# Reading the interface between an antibody Fv and cytochrome c6

The starting design is an antibody Fv that sits against loops and a short helical stretch of cytochrome c6 from Euglena gracilis.

Target: GGADVFADNCSTCHVNGGNVISAGKVLSKTAIEEYLDGGYTKEAIEYQVRNGKGPMPAWEGVLSEDEIVAVTDYVYTQAGGAWANVS

Starting design: VH: QVQLVQSGAEVKKPGSSVKVSCKASGYTFTDYYMNWVRQAPGQGLEYLGIISPSGTVTNYNEKFKGRVTITADKSTSTAYMELSSLRSEDTAVYYCARLDGEADEPYNFNFVWGQGTMVTVSS VL: DVVMTQSPLSLPVTLGQPASISCRSSQSLVLANGYNFLYWFQQRPGQSPRRLIYQASNRSSGVPDRFSGSGSGTDFTLKISRVEAEDVGVYYCMQLYKGPFTFGQGTKLEIK

Computed backbone of the complex, before any changes:
Amino acid sequence: GGADVFADNCSTCHVNGGNVISAGKVLSKTAIEEYLDGGYTKEAIEYQVRNGKGPMPAWEGVLSEDEIVAVTDYVYTQAGGAWANVS
Amino acid sequence: QVQLVQSGAEVKKPGSSVKVSCKASGYTFTDYYMNWVRQAPGQGLEYLGIISPSGTVTNYNEKFKGRVTITADKSTSTAYMELSSLRSEDTAVYYCARLDGEADEPYNFNFVWGQGTMVTVSS
Amino acid sequence: DVVMTQSPLSLPVTLGQPASISCRSSQSLVLANGYNFLYWFQQRPGQSPRRLIYQASNRSSGVPDRFSGSGSGTDFTLKISRVEAEDVGVYYCMQLYKGPFTFGQGTKLEIK
Repeated sequence: GGADVFADNCSTCHVNGGNVISAGKVLSKTAIEEYLDGGYTKEAIEYQVRNGKGPMPAWEGVLSEDEIVAVTDYVYTQAGGAWANVS
Repeated sequence: QVQLVQSGAEVKKPGSSVKVSCKASGYTFTDYYMNWVRQAPGQGLEYLGIISPSGTVTNYNEKFKGRVTITADKSTSTAYMELSSLRSEDTAVYYCARLDGEADEPYNFNFVWGQGTMVTVSS
Repeated sequence: DVVMTQSPLSLPVTLGQPASISCRSSQSLVLANGYNFLYWFQQRPGQSPRRLIYQASNRSSGVPDRFSGSGSGTDFTLKISRVEAEDVGVYYCMQLYKGPFTFGQGTKLEIK
């Protein structure tokens, strides 16, 4: 599922909802609203997963369609829940 | 210029705790994660854990979980590592190390190291 | 945690001869996008570690071309084509694939 996709591909840089490359651009709902084009929506998160941005590589064509949808849903849920207070 | 200046050497008794500081300068503290690594005399490097500059993200080596606490104070640009229930085998040089990445080259990770802090645990 | 295993742990080498150090991980260090998270560090006597190789095979700036890294998946090798006196020290593989990051035990290179 989405948690496994995240653990295997995303957690290298986004450990526990953080960001080891750009320390302030974390995966909390508040940070996503501030820094992500399109704000805190599944559509905006999915777009960034597919296309990358800066030091975040693109995952289009690397992860399957189901994997992209699953990890997007996972990030969306965690950002509003378990990672809401990450900064 | 980037500097990580650690607190001075400590001599501690078994069962006590030690808290080592790592004062950062020459860069924006809130831009980088900090790591802690130790090295016992004549032994290899051993990773302790990582902290975000806000202090809200941590991850620890399982071997030390429950004894190590890593913290950060962004108002003073200082990271801390505290190790409790000290034993003689905790005698080591403790290093802080800032994690670097490159904006235009994915996963080009490196470290900037502090000078190290010798902690000696003896009865 | 990902376990990193180096061999040999002690490596006496005649000056001018090649040296080879093996590193094995308990799980693959390669992401789905193909990037490798195996790094090699050198620690000279009395110094902090310095990075030699990133992403298994890329030499850091200022590292002589006699150093090379190779391998994929779980098995990696650092080679020195001709050992020089300045190469004395301890060599570590390190994985930055999953937290907590972990080192191999180290390989002490000595001139015999």

None of these binders has been made or tested; structures and outcomes alike are computed. Numbering is sequential along each chain, and binder residues are marked VH or VL.

VH Y33, L99 and F109 gather around the target's V20, while CDR-H2 reaches its terminal S87. VH Y107 lies against target C13 and P57. The VL loops meet target D8, N9, T12 and W59. Each mutant is built on and compared with the reference, the best design so far.

## VH F109L + VL K98D

How would you describe the impact of this pair on binding? Strongly negative, the prediction says.

In the reference, VH F109 rests against target T12, V20 and I21, and VL K98 forms a salt bridge with target D8. The mutant cannot be placed reliably, so its contacts are unknown. Losing the ring and setting one acid beside another could both hurt.

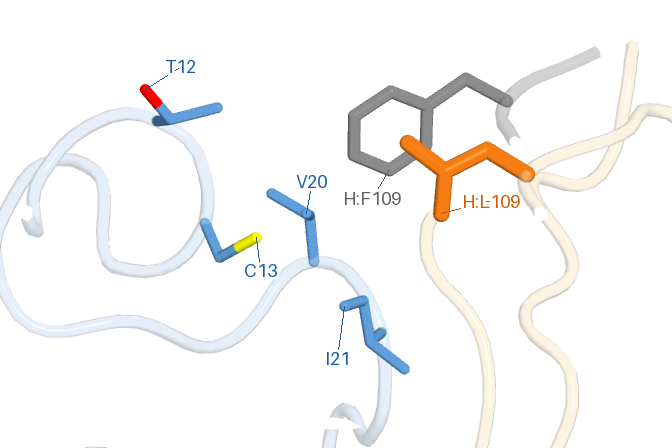
VH F109L near target T12, C13, V20 and I21, with the old side chain gray, the new one orange and the target's residues blue. In every panel, a dashed line is a polar contact in that particular model; the description keeps to bonds found in a majority of the models.

## VH T58N + VL L31G

Do these edits make the Fv a weaker binder? Yes, it is predicted to be weaker.

VH N58 keeps the backbone hydrogen bond to target N16, but glycine at VL 31 gives up leucine's contact with target N9. Some VH packing on target V15, V20 and P57 also goes, despite gains elsewhere. A looser CDR-L1 is plausible, though neither edit is isolated.

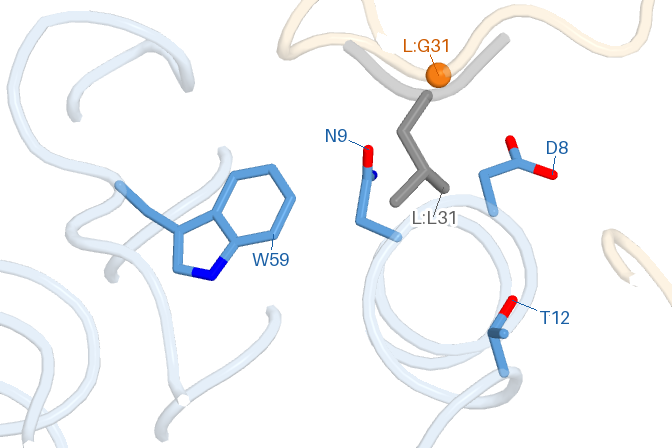
VL L31G near target D8, N9, T12 and W59.

## VH P53W

With tryptophan here, would you expect a stronger or weaker binder? Weaker, as modelled.

The CDR-H2 proline touches target A23, whereas tryptophan lies against target S87. VH P106 gains target P55, and VL L31 loses target N9. The compact, rigid proline may hold this loop in a more suitable shape.

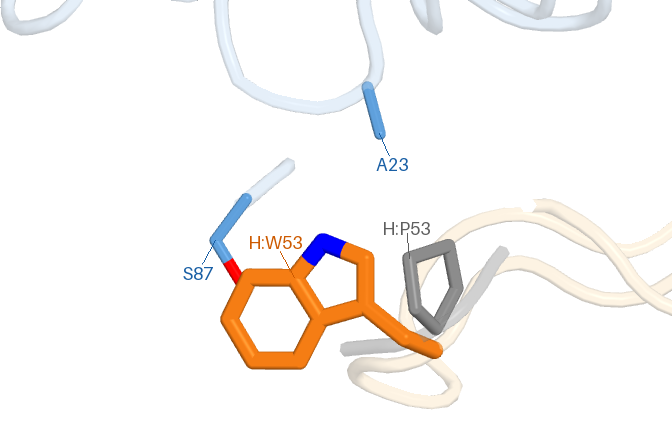
VH P53W near target A23 and S87.

## VH S54D + VL Y97R

Is the effect on affinity enhancing, neutral or detrimental? Neutral by prediction, so the reference stays.

VH D54 hydrogen-bonds to target S87, as serine does. VL R97 preserves tyrosine's hydrogen bonds to target D8 and T12 and adds packing against that aspartate. The new side chains seem to do much the same work as the old.

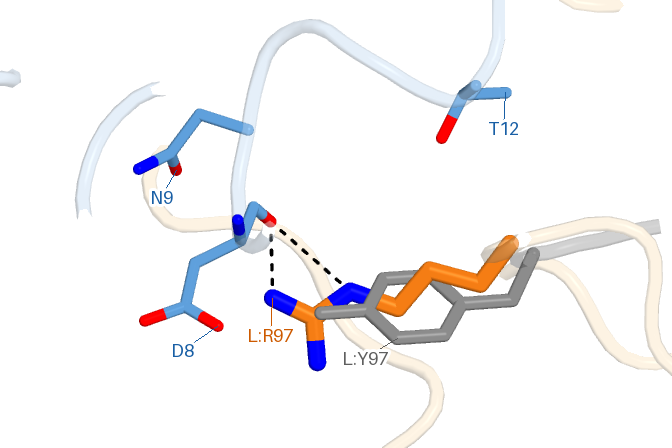
VL Y97R near target D8, N9 and T12.

## VH T56S + VL Y97K + VL G99A

Does this trio impair binding? No, it improves predicted binding, and all three edits enter the reference.

VH S56 keeps threonine's hydrogen bond to the target's S87 backbone. VL K97 trades a hydrogen bond to target D8 for packing, placing a positive charge near that acid, and retains its backbone bond to target T12. VL A99 reaches target V15, where glycine has no steady contact, although VH N59 lets go of that valine. Both the charge and the added methyl could help.

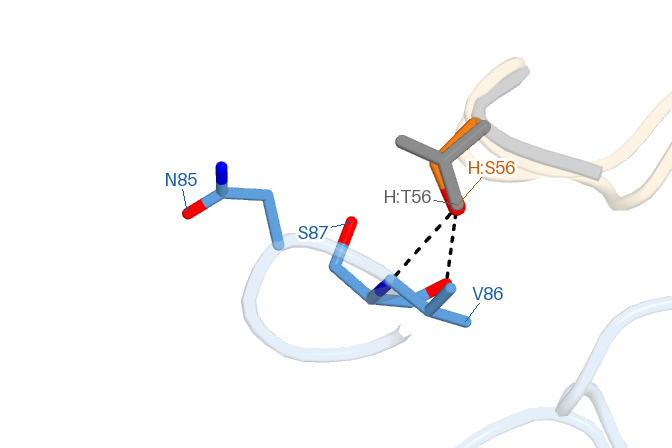
VH T56S near target N85, V86 and S87.

## VH A103N + VL A99F

Does this mutant have better affinity than the reference? No, its computed affinity is far poorer.

VH A103 only grazes target G54 and P55, and asparagine finds no lasting partner. VL F99 loses alanine's contact with target V15, and hydrogen bonds to target N9 and S87 disappear elsewhere. The ring may be too large for this spot in CDR-L3, though the asparagine could share the blame.

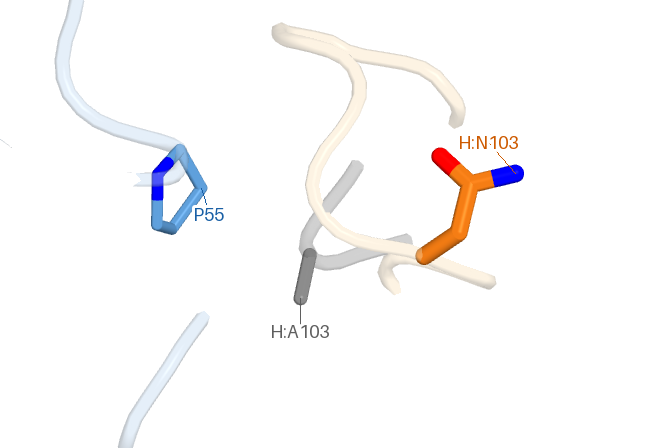
VH A103N near target P55.

## VH F109L + VL K97Y

What impact would you expect these edits to have on binding? A negative one, according to the prediction.

VH F109 packs against target V20 and I21, while leucine merely brushes the latter. Nearby, VH Y107 loses target C13. Tyrosine at VL 97 recovers its hydrogen bond to the target's D8 backbone but removes the positive charge. Thinner hydrophobic cover and the lost charge are both plausible costs.

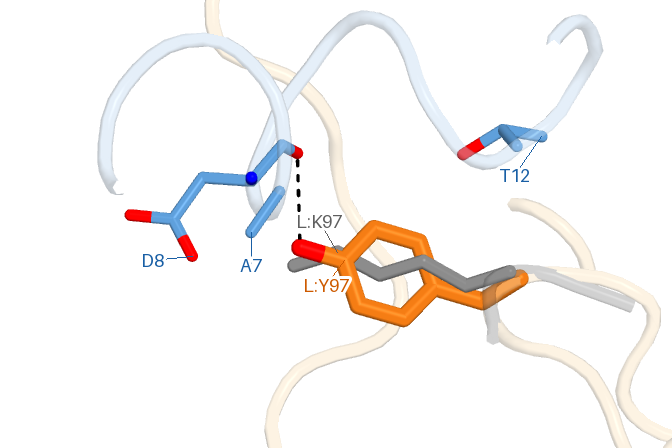
VL K97Y near target A7, D8 and T12.

## VH Y107F

Does removing this hydroxyl weaken the binder? No, predicted binding is about unchanged, and the reference stays.

Either ring lies against target C13 and P57, which suggests that this CDR-H3 contact depends on the aromatic surface and has little use for the hydroxyl.

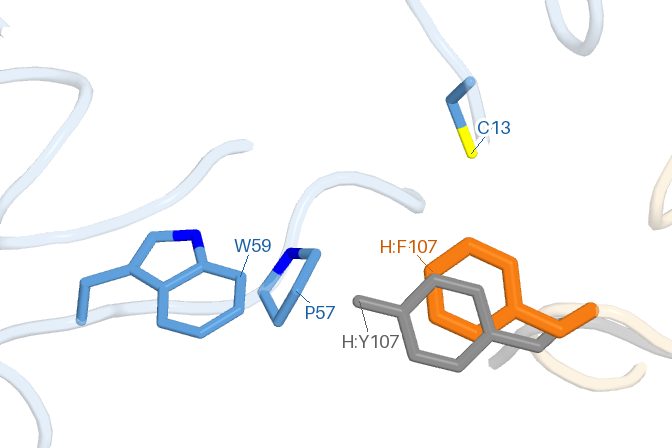
VH Y107F near target C13, P57 and W59.

## VH T30I + VH Y33F + VL N33L

Would you call this mutant a stronger or weaker binder? Much weaker, as computed.

VH I30, like threonine, hardly reaches target A23. VH F33 keeps the packing on target N19, V20 and A23 but cannot make tyrosine's hydrogen bond to the N19 backbone. VL L33 extends asparagine's contact with target W59 to P57 and V62. Lost polar bonds, including one from VH S54 to target S87, may outweigh the extra packing, but the edits cannot be separated.

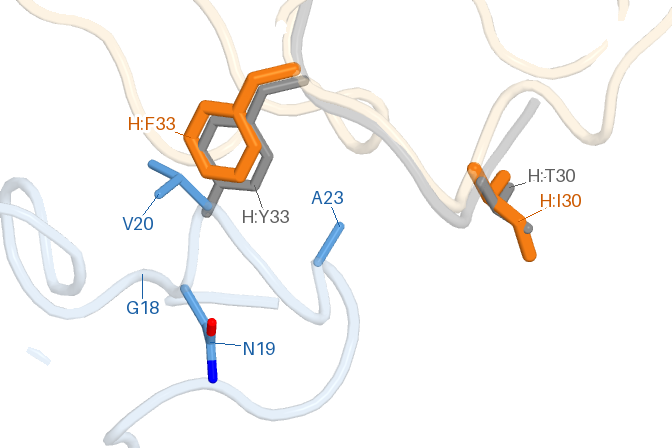
VH Y33F and VH T30I near target G18, N19, V20 and A23.

## VH A103E

Would you class this edit as enhancing, neutral or detrimental to affinity? Slightly enhancing, by prediction, and it is carried forward.

Alanine skims target G54 and P55, while the longer glutamate skims target I21, S22 and P55. A polar side chain may suit this edge of the interface, though such faint contacts do not really explain the gain.

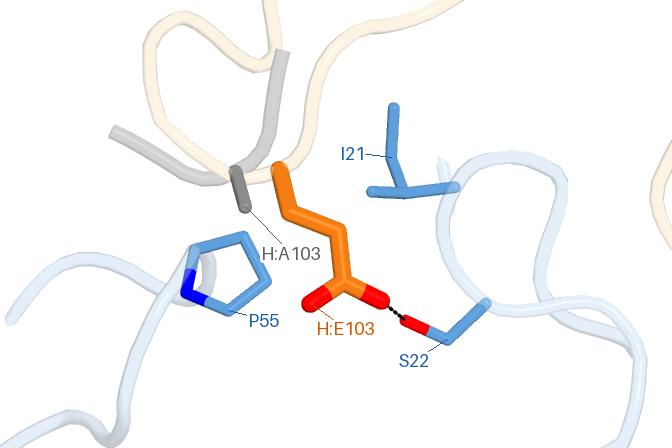
VH A103E near target I21, S22 and P55.

## VH Y107F + VL F101Y

Is binding impaired by this pair? No, it is predicted to improve, and both edits join the reference.

In the outgoing reference, VH Y107 touches target C13; phenylalanine also reaches target P57. VL F101 has no steady contact, whereas tyrosine lightly meets target T12, V15 and V20. Since VH Y107F alone is neutral in an earlier background, the gain probably involves VL Y101, perhaps by filling out the interface.

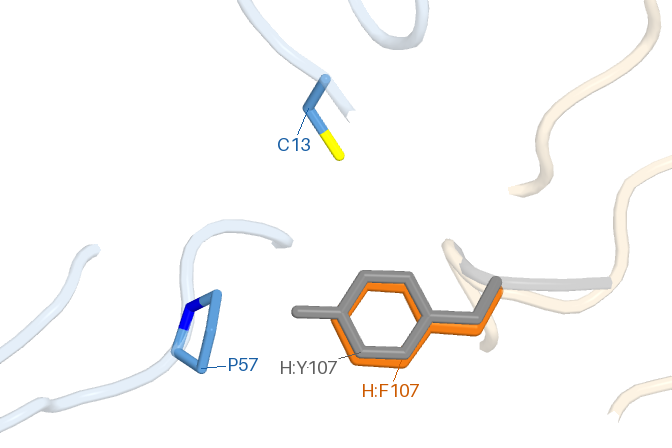
VH Y107F near target C13 and P57.

## VH S54D

Does aspartate here give better affinity than the reference has? No, modelled affinity is about equal, so serine stays.

Serine's hydrogen bonding to target S87 includes the backbone. Aspartate still bonds to that residue but drops the backbone link, and VH P53 loses target A23. Either small polar side chain appears adequate.

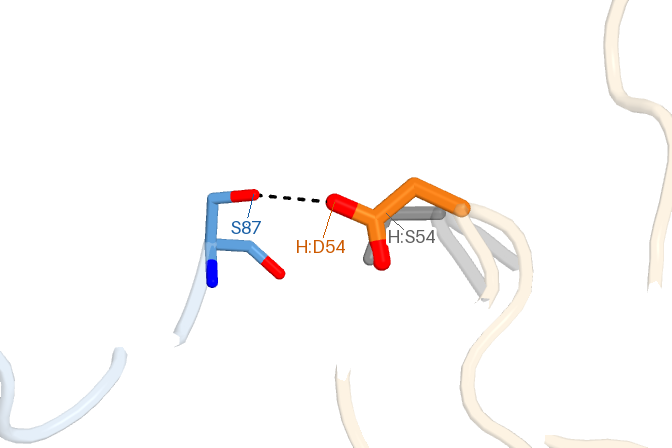
VH S54D near target S87.

## VH S52N + VH F109M

How would you describe this pair's effect on binding? The prediction is strongly negative.

VH position 52 scarcely touches target S87 before or after. Methionine at VH 109 only brushes target V20 and I21, where phenylalanine sits snugly. VH S54 also loses its bond to the target's S87 backbone, and VL K97 its packing on target D8. A flexible chain may replace the flat ring poorly, and asparagine may disturb CDR-H2.

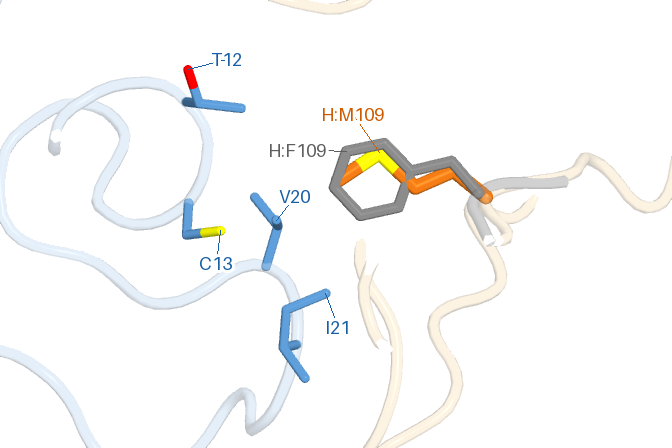
VH F109M near target T12, C13, V20 and I21.

## VH S56Q + VL N33F

Do these edits make a weaker binder? Yes, weaker binding is predicted.

VH Q56 still touches target V86 but loses serine's hydrogen bond to the target's S87 backbone, perhaps because it is too long. VL F33 spreads from target W59 onto P57 and V62, while neighbouring VL A32 loses its bond to target N9. The wider packing and a new salt bridge from VH E103 to target K25 apparently fail to compensate.

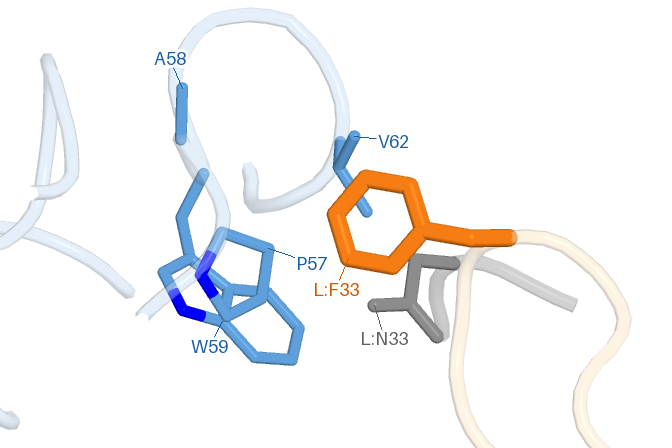
VL N33F near target P57, A58, W59 and V62.

## What cytochrome c6 wants from a binder

The best design carries VH T56S + A103E + Y107F and VL Y97K + G99A + F101Y, and is predicted to bind far better than the start.

Final design: VH: QVQLVQSGAEVKKPGSSVKVSCKASGYTFTDYYMNWVRQAPGQGLEYLGIISPSGSVTNYNEKFKGRVTITADKSTSTAYMELSSLRSEDTAVYYCARLDGEEDEPFNFNFVWGQGTMVTVSS VL: DVVMTQSPLSLPVTLGQPASISCRSSQSLVLANGYNFLYWFQQRPGQSPRRLIYQASNRSSGVPDRFSGSGSGTDFTLKISRVEAEDVGVYYCMQLKKAPYTFGQGTKLEIK

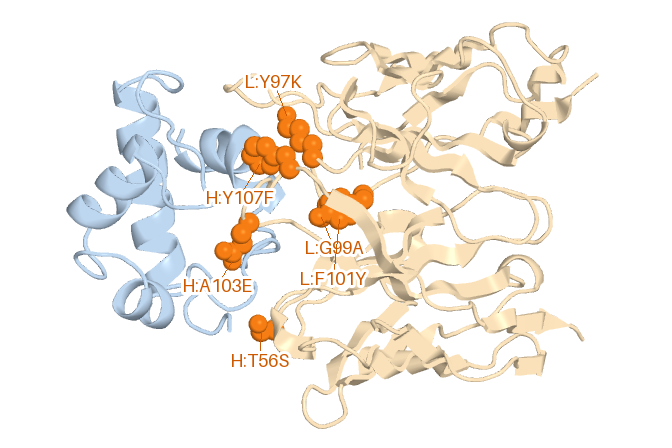
The final complex, with the target pale blue, the binder pale orange and the side chains that differ from the start as orange spheres.

The predictions favor aromatic cover over the target's V20 and I21: phenylalanine at VH 109, beside a tyrosine at VH 33 that also bonds to the target's N19 backbone. Either phenylalanine or tyrosine at VH 107 suits target C13 and P57.

In CDR-H2 they favor proline at VH 53 and short polar side chains at VH 54 and 56, facing target S87. Glutamate at VH 103, which hydrogen-bonds to target S22 in the final model, adds a little. In CDR-L3, the preferred combination has lysines at VL 97 and 98 near target D8, alanine at VL 99 against target V15, and tyrosine at VL 101.

The predictions argue against tryptophan at VH 53. Less directly, because the evidence comes from combined edits, they discourage aliphatic residues at VH 109, phenylalanine at VH 33, glycine at VL 31, an acid at VL 98, a large ring at VL 99 and bulky hydrophobic residues at VL 33. Extra packing here seems a poor trade when it costs backbone hydrogen bonds.